The target was Group 1 truncated hemoglobin, or possibly one domain of it.

Target sequence: MMTRWLRYSLLCVLTLSACATTQPRQTLYEELGGQPGIEALVETMLSRIADDPRIVEHFARVNIVMLNERLVQKFCHVADGPCPDTAKSMAQAHQHMAIREDDFNALVEDLNWAMDQRNIPRRTQNRLLARLAAMHGEIVNH

Starting minibinder: MEMELTKEDEELLEKLRKEFPHLEPFFRLANYAKKKGRKLAYLLNVYQLFKLIYKKLKKKGDKLVEEVKKVVEKYEKYFNELEKEKQ

Predicted starting complex, target first:
Amino acid sequence: MMTRWLRYSLLCVLTLSACATTQPRQTLYEELGGQPGIEALVETMLSRIADDPRIVEHFARVNIVMLNERLVQKFCHVADGPCPDTAKSMAQAHQHMAIREDDFNALVEDLNWAMDQRNIPRRTQNRLLARLAAMHGEIVNH
Amino acid sequence: MEMELTKEDEELLEKLRKEFPHLEPFFRLANYAKKKGRKLAYLLNVYQLFKLIYKKLKKKGDKLVEEVKKVVEKYEKYFNELEKEKQ
């Protein structure tokens, strides 16, 4: 015959398990697959850009290896990854690239294509795009 | 002072391109610059590609590391001399 104390002990164990929401919310960085995932995304994006006559010239006239490194660092930072903010360096790079609003839209289209190719979930894609859109007015509209 | 990619360097670069498929976008963007007659941009990115590949080969202990190192040093000397002439 089970005692009242034994039944209370069983219920406490079950309620503790049900109340345990111990899983921390994933950063966007983790959802993108961390450093390797972001590197693969930028690689895929640059592959698409290489076939995009609207913007390929902007990328082909610069140090492409350095541009790749800066893109990876920027996505890592924007995604709350363990990367320092390089915003001052990116501001200086803007003068060199002379990116127009139409060119920015083409970049976003190529990024969207790359995220689809990498099978990044739509929710995760929208999180990244929302953060990048917040930067859009500060970079392009001036 | 003009520099050209030698046939030996081109053959080596093409061999390495096949070994490093994740670098394919860099090769395509560099080759676009070549196609458009942007010779200095092409050579700069060929140099940067050889540098990146050298680092990867060294990490792997690949037998090609010494051959690639020689090419990197050749291009590094060229770009250093070019930078001095601009001053």

Every structure here was computed rather than measured, and every verdict on binding is a prediction drawn from a modelled interface.

## Mutant 1: positions 30 and 45

We begin with A to F at position 30 and N to Q at position 45, after which the binder was predicted to bind far less readily. In the starting design, our incumbent, A30 only grazed the target's I64, while N45 lay against I64 and hydrogen-bonded to the backbone of V62 and I64. The mutant could not be placed reliably. Glutamine may have overreached, but either edit could have been responsible.

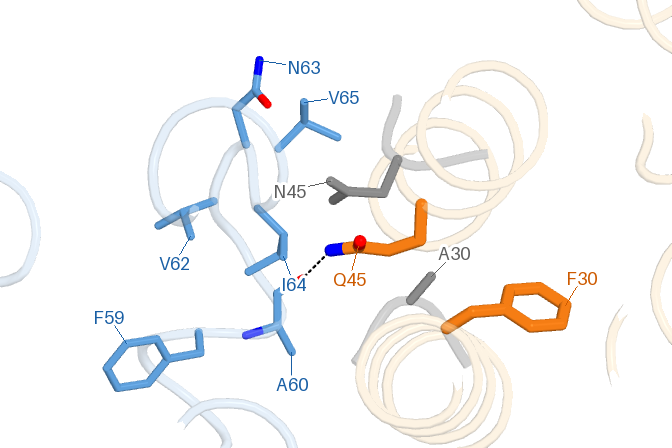
N to Q at position 45 and A to F at position 30 near target V62 and I64, with old side chains gray, new ones orange and target residues blue. Only one of the repeated predictions is pictured each time, with dashes for its possible hydrogen bonds; some don't hold up in repeat predictions, and the text doesn't count them.

## Mutant 2: position 32

The model said that Y to M at position 32 weakened the interface. The binder's tyrosine had covered target V56, E57 and A60; methionine kept only V56, although binder A33 picked up A60. A flexible chain probably covered this patch less well than a broad ring.

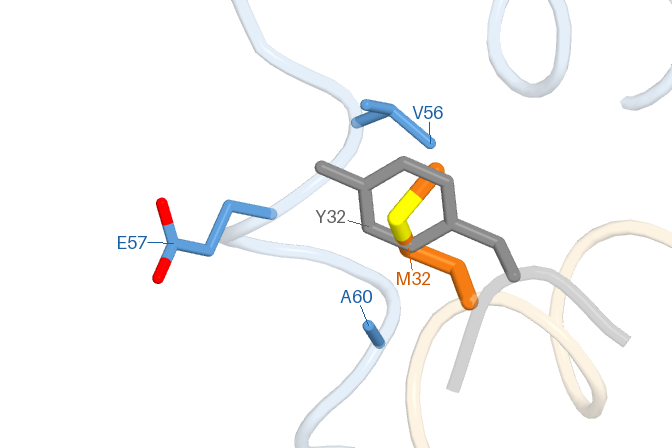
Y to M at position 32, with target V56, E57 and A60.

## Mutant 3: positions 23 and 32

In the model, L to K at position 23 with Y to F at position 32 left binding about the same. Phenylalanine kept the tyrosine's partners, suggesting that the hydroxyl was dispensable. Where leucine had skimmed target E43, lysine formed a salt bridge, and binder K36 formed another with E57, but P25 lost E43. The incumbent stayed.

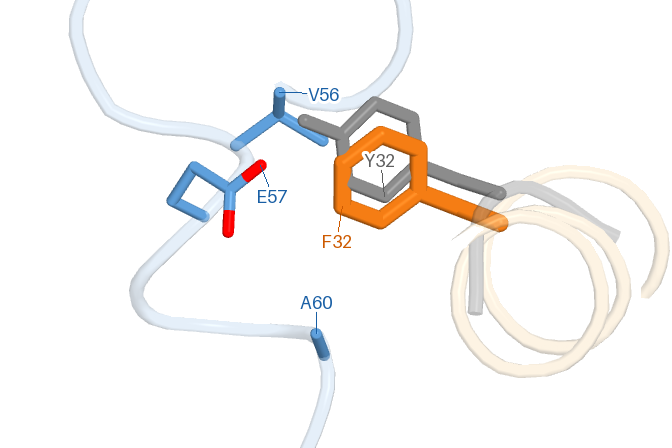
Y to F at position 32, beside target V56, E57 and A60.

## Mutant 4: position 38

With R to M at position 38, predicted affinity rose greatly over the incumbent. This binder loop arginine had formed a salt bridge with target E57, but also sat near the target's positive R61. Methionine rested against E57 without any charge, so relief from repulsion plausibly outweighed the lost bridge. This mutant became the incumbent.

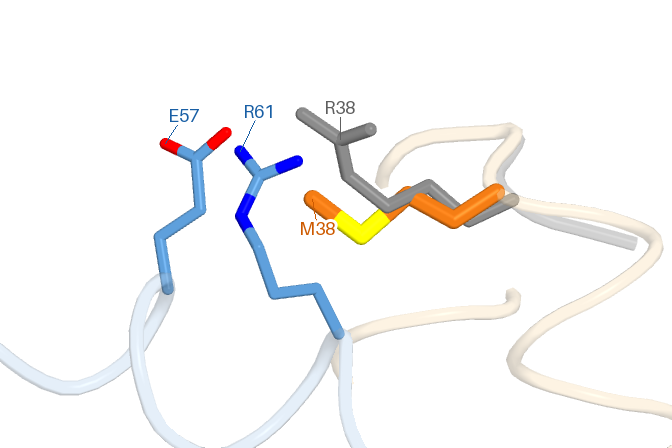
R to M at position 38, with target E57 and R61.

## Mutant 5: positions 22 and 45

For H to R at position 22 with N to A at position 45, the computed verdict was much worse binding. H22 had only brushed target E43, whereas N45 had held the backbone of V62 and I64. No trustworthy complex emerged. Alanine's side chain cannot hydrogen-bond, making it the likelier suspect.

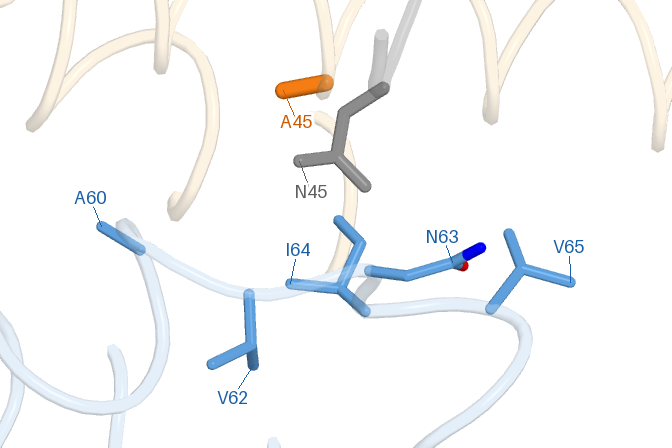
N to A at position 45, near target V62, N63 and I64.

## Mutant 6: positions 28 and 41

Given R to Q at position 28 and A to R at position 41, the binder was expected to bind far less readily. Glutamine kept contact with target A50 but surrendered the arginine's hydrogen bonds to S47 and salt bridge with D51. Where alanine had touched R61, R41 spread across target A60 to V62, bonding to the backbone. Meanwhile binder N45 lost its backbone bonds and L44 lost N63. Either the missing charge or this disruption could explain the drop.

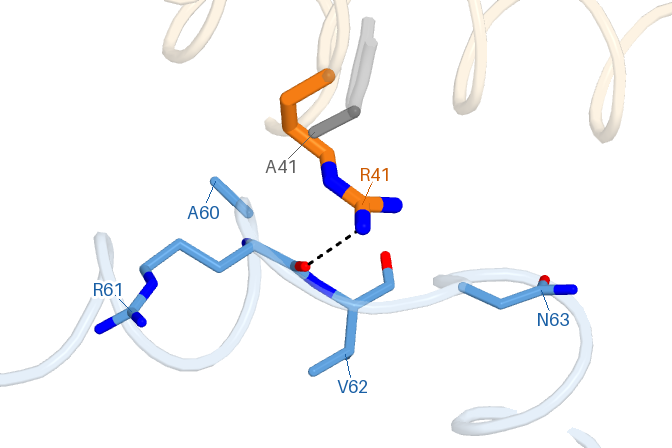
A to R at position 41, alongside target A60, R61, V62 and N63.

## Mutant 7: positions 22 and 29

The model found that H to R at position 22 with L to M at position 29 weakened the interface. Arginine turned a glancing contact with target E43 into a salt bridge. Methionine kept the leucine's partners, target A50, F59 and I64, and added L46, I49 and A60. These gains did not explain the decline.

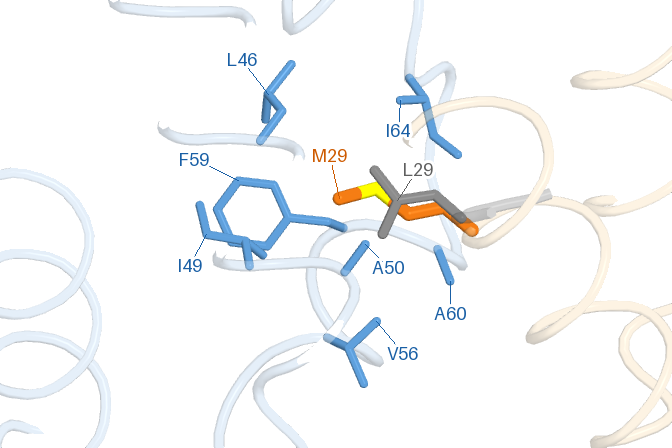
L to M at position 29, among target L46, I49, A50, F59, A60 and I64.

## Mutant 8: position 28

In this model, R to K at position 28 appeared to leave the binder no better or worse. Lysine lost the hydrogen bonds to target S47 but kept the A50 contact and the D51 salt bridge, and binder L29 gained A60. The positive charge therefore seemed more important than the bonds to serine. The incumbent stood.

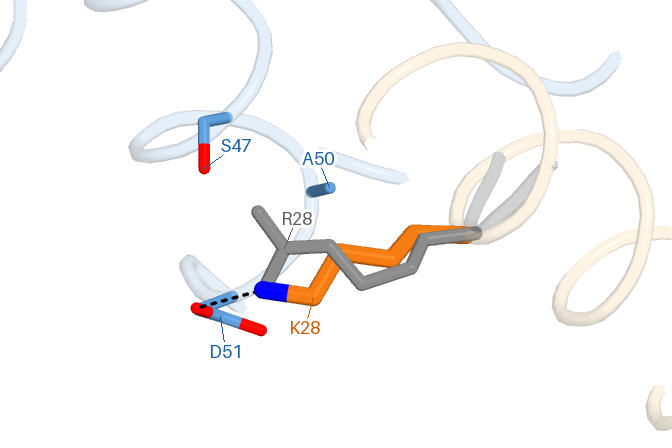
R to K at position 28, with target S47, A50 and D51.

## Mutant 9: positions 26 and 30

After F to L at position 26 and A to G at position 30, predicted affinity stayed near the incumbent's. Leucine kept target I64 and N68 but let go of L46 and V65; glycine, like alanine, hardly met I64. Binder L49 gained I64, and N45 exchanged its backbone bond to V62 for one to A60. The smaller residues seemed tolerable, though neither was carried forward.

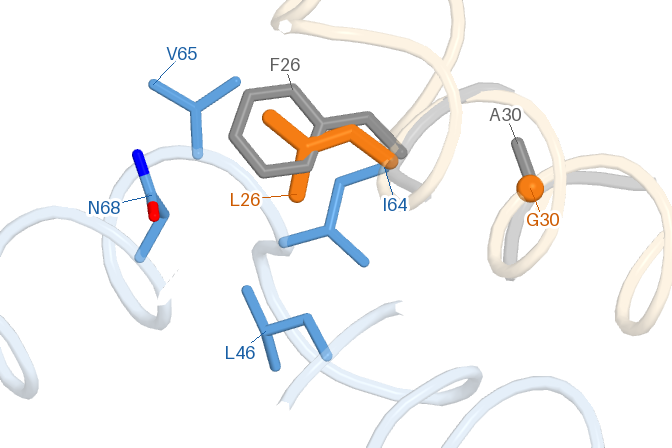
F to L at position 26 and A to G at position 30, near target L46, I64, V65 and N68.

## Mutant 10: positions 21 and 45

On P to L at position 21 with N to L at position 45, the prediction was a steep fall in binding. P21 had been marginal to target E43, and the mutant found no dependable placement. Leucine roughly matches asparagine in size but cannot bond to the target's V62 and I64 backbone, which may have been the trouble.

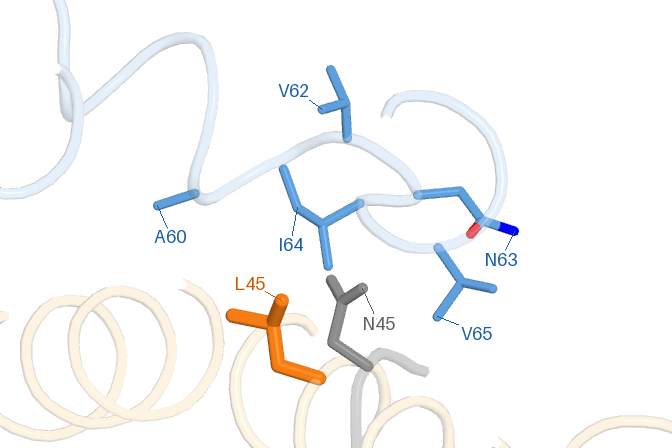
N to L at position 45, beside target V62, N63 and I64.

## Mutant 11: positions 25 and 32

With P to N at position 25 and Y to H at position 32, the modelled binder bound far less readily. Asparagine kept the proline's contacts with target L46 and S47 but lost E43; histidine kept V56 and E57 but lost A60. New bonds from binder K36 to E57 and N45 to A60 did not compensate. Both edits made packing residues more polar, and either may have hurt.

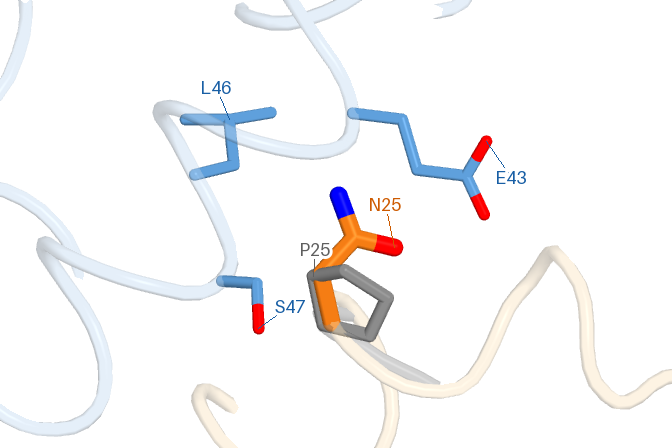
P to N at position 25, with target E43, L46 and S47.

## Mutant 12: position 26

The model said that F to Y at position 26 greatly weakened the interface. Tyrosine kept target I64, V65 and N68, gained a hydrogen bond to N68 and lost L46. Leucine had also lost L46 without apparent harm, so the hydroxyl itself was the better suspect, perhaps too bulky or polar for this largely greasy site.

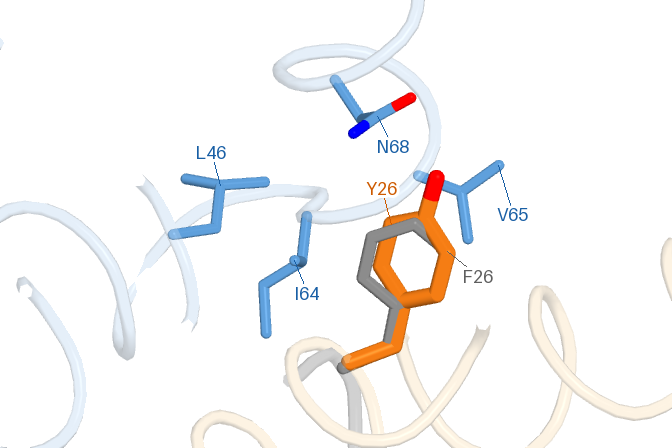
F to Y at position 26, among target L46, I64, V65 and N68.

## Mutant 13: position 45

By the model's reckoning, N to Y at position 45 left the binder much worse at binding, with no credible docked structure. Here, no second edit clouded the result. A large ring probably could not fit where asparagine had tucked against the backbone of target V62 and I64.

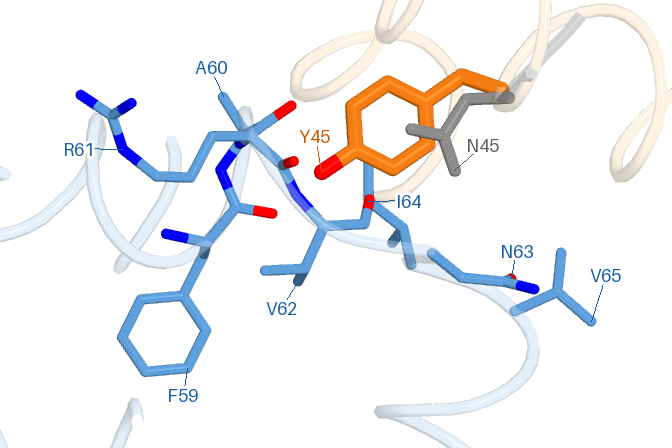
N to Y at position 45, laid onto the earlier design's pose near target F59 to V65.

## Mutant 14: positions 29 and 44

For L to F at position 29 together with L to F at position 44, predicted affinity fell below the incumbent's. F29 added target L46, I49, V56 and A60 to the leucine's partners, while F44 still lay against N63. Binder Q48 gained a hydrogen bond to N63 and N45 one to A60, but R28 lost one to S47, M38 left E57 and A41 left R61. Crowding at position 29 was a possible cause.

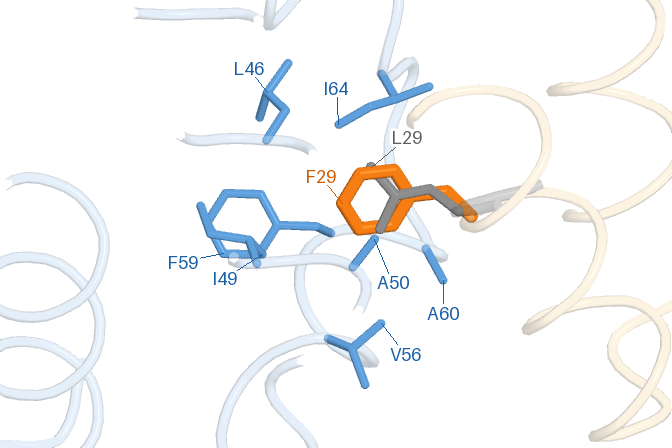
L to F at position 29, surrounded by target residues including L46, A50, F59 and I64.

## Mutant 15: positions 26 and 44

The computed verdict on F to L at position 26 with L to F at position 44 was improved binding. L26 again kept target I64 and N68 while releasing L46 and V65, and F44 stayed on N63. Binder M38 lost E57 and A41 lost R61. The contacts offered no clear explanation, and neither edit was tested alone. Both joined M38 in the new incumbent.

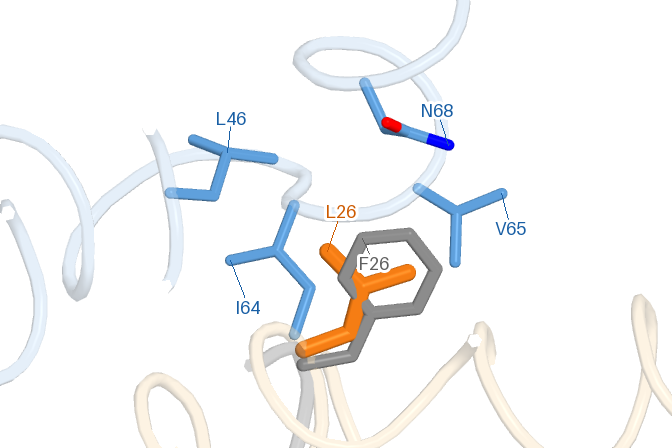
F to L at position 26, with target L46, I64, V65 and N68.

## Mutant 16: position 45

Carrying N to H at position 45, the binder was predicted to bind less readily. Histidine still touched target I64, but bonded to the backbone of A60 instead of V62 and I64. Being polar and fairly compact, it seemed a partial substitute that could not reproduce the amide's geometry.

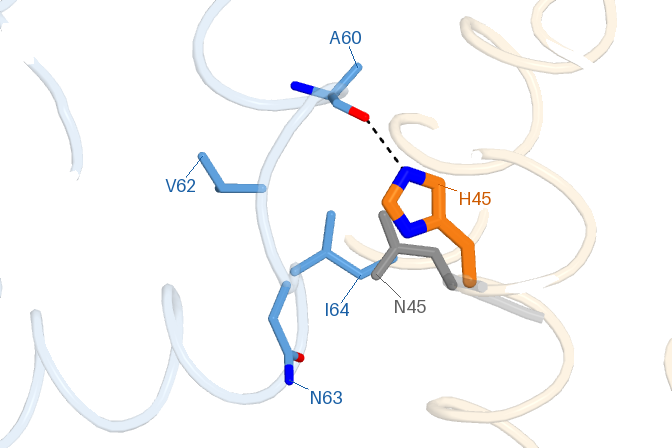
N to H at position 45, near target A60, V62, N63 and I64.

## Mutant 17: positions 32 and 45

According to the model, Y to S at position 32 with N to T at position 45 severely weakened the interface, and the binder's position became uncertain. Serine removed the ring covering target V56, E57 and A60, while threonine was perhaps too short to reach the V62 and I64 backbone. Their effects could not be separated.

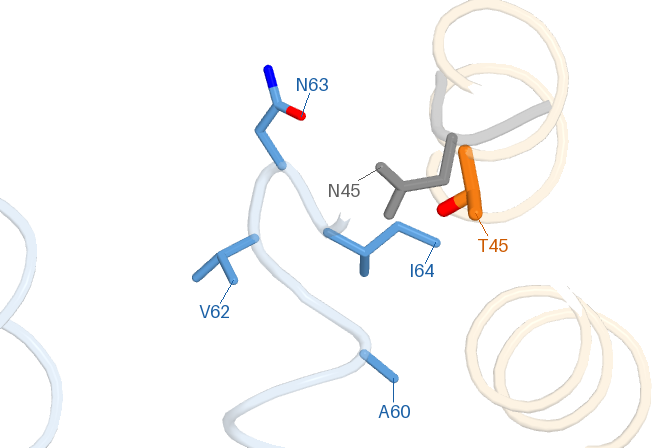
N to T at position 45, laid onto the earlier design's pose beside target A60, V62, N63 and I64.

## Mutant 18: position 21

In the model, P to N at position 21 made little difference to binding. Both residues lay at the fringe, scarcely reaching target E43. Neighboring binder H22 lost its hydrogen bond and contact with E43, suggesting that this edge contributed little. The incumbent remained.

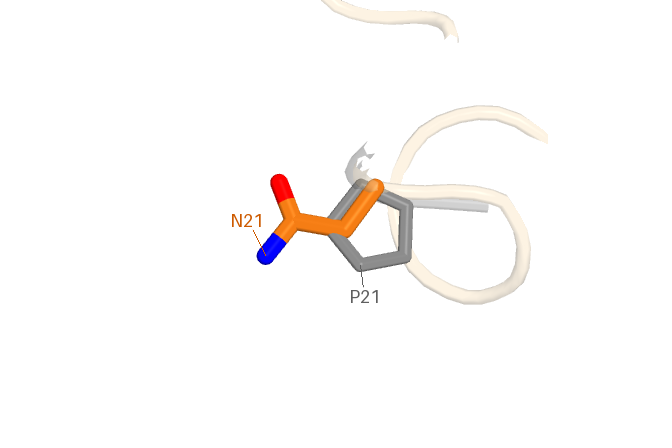
P to N at position 21, with no target residue close enough to be drawn.

## Mutant 19: position 30

With A to Y at position 30, predicted affinity was essentially retained. Despite its size, tyrosine grazed target I64 just as alanine had, so the ring presumably pointed away from the interface. Binder L29 gained A60 and M38 regained E57, but the edit was not kept.

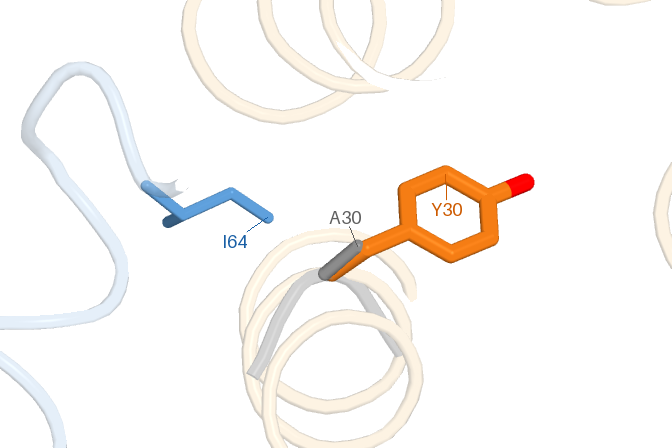
A to Y at position 30, with target I64.

## What the target wanted

The best design was mutant 15, carrying R to M at position 38, F to L at position 26 and L to F at position 44. It had a confidently modelled interface and was predicted to bind far better than the start.

Final sequence: MEMELTKEDEELLEKLRKEFPHLEPLFRLANYAKKKGMKLAYLFNVYQLFKLIYKKLKKKGDKLVEEVKKVVEKYEKYFNELEKEKQ

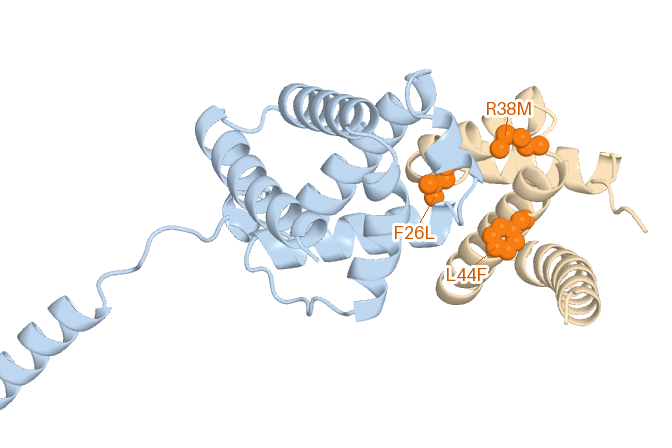
The whole final complex, with the target pale blue, the binder pale orange and side chains that differ from the start as orange spheres.

The predictions favored asparagine at binder position 45, bonded to the backbone of target V62 and I64; every mutant replacing it fared worse. Nearby, they favored hydrophobic side chains against target I64: leucine or phenylalanine at binder position 26, without a hydroxyl, and leucine at 29, where larger replacements appeared only in losing pairs. Binder F44, Q48, L49 and L52 completed the cover over target N63 to V65, with phenylalanine at 44 favored only alongside leucine at 26.

Elsewhere, the model preferred a six-membered aromatic ring at binder position 32, a positive charge at 28 facing target D51, and uncharged methionine at 38 beside target R61. Binder P25 sat against target E43, L46 and S47, while positions 21 and 30 seemed permissive. The changes to avoid, on these predictions, were disturbing N45, placing arginine near target R61 and making the packing residues more polar. Extra contacts alone were a poor guide to predicted affinity.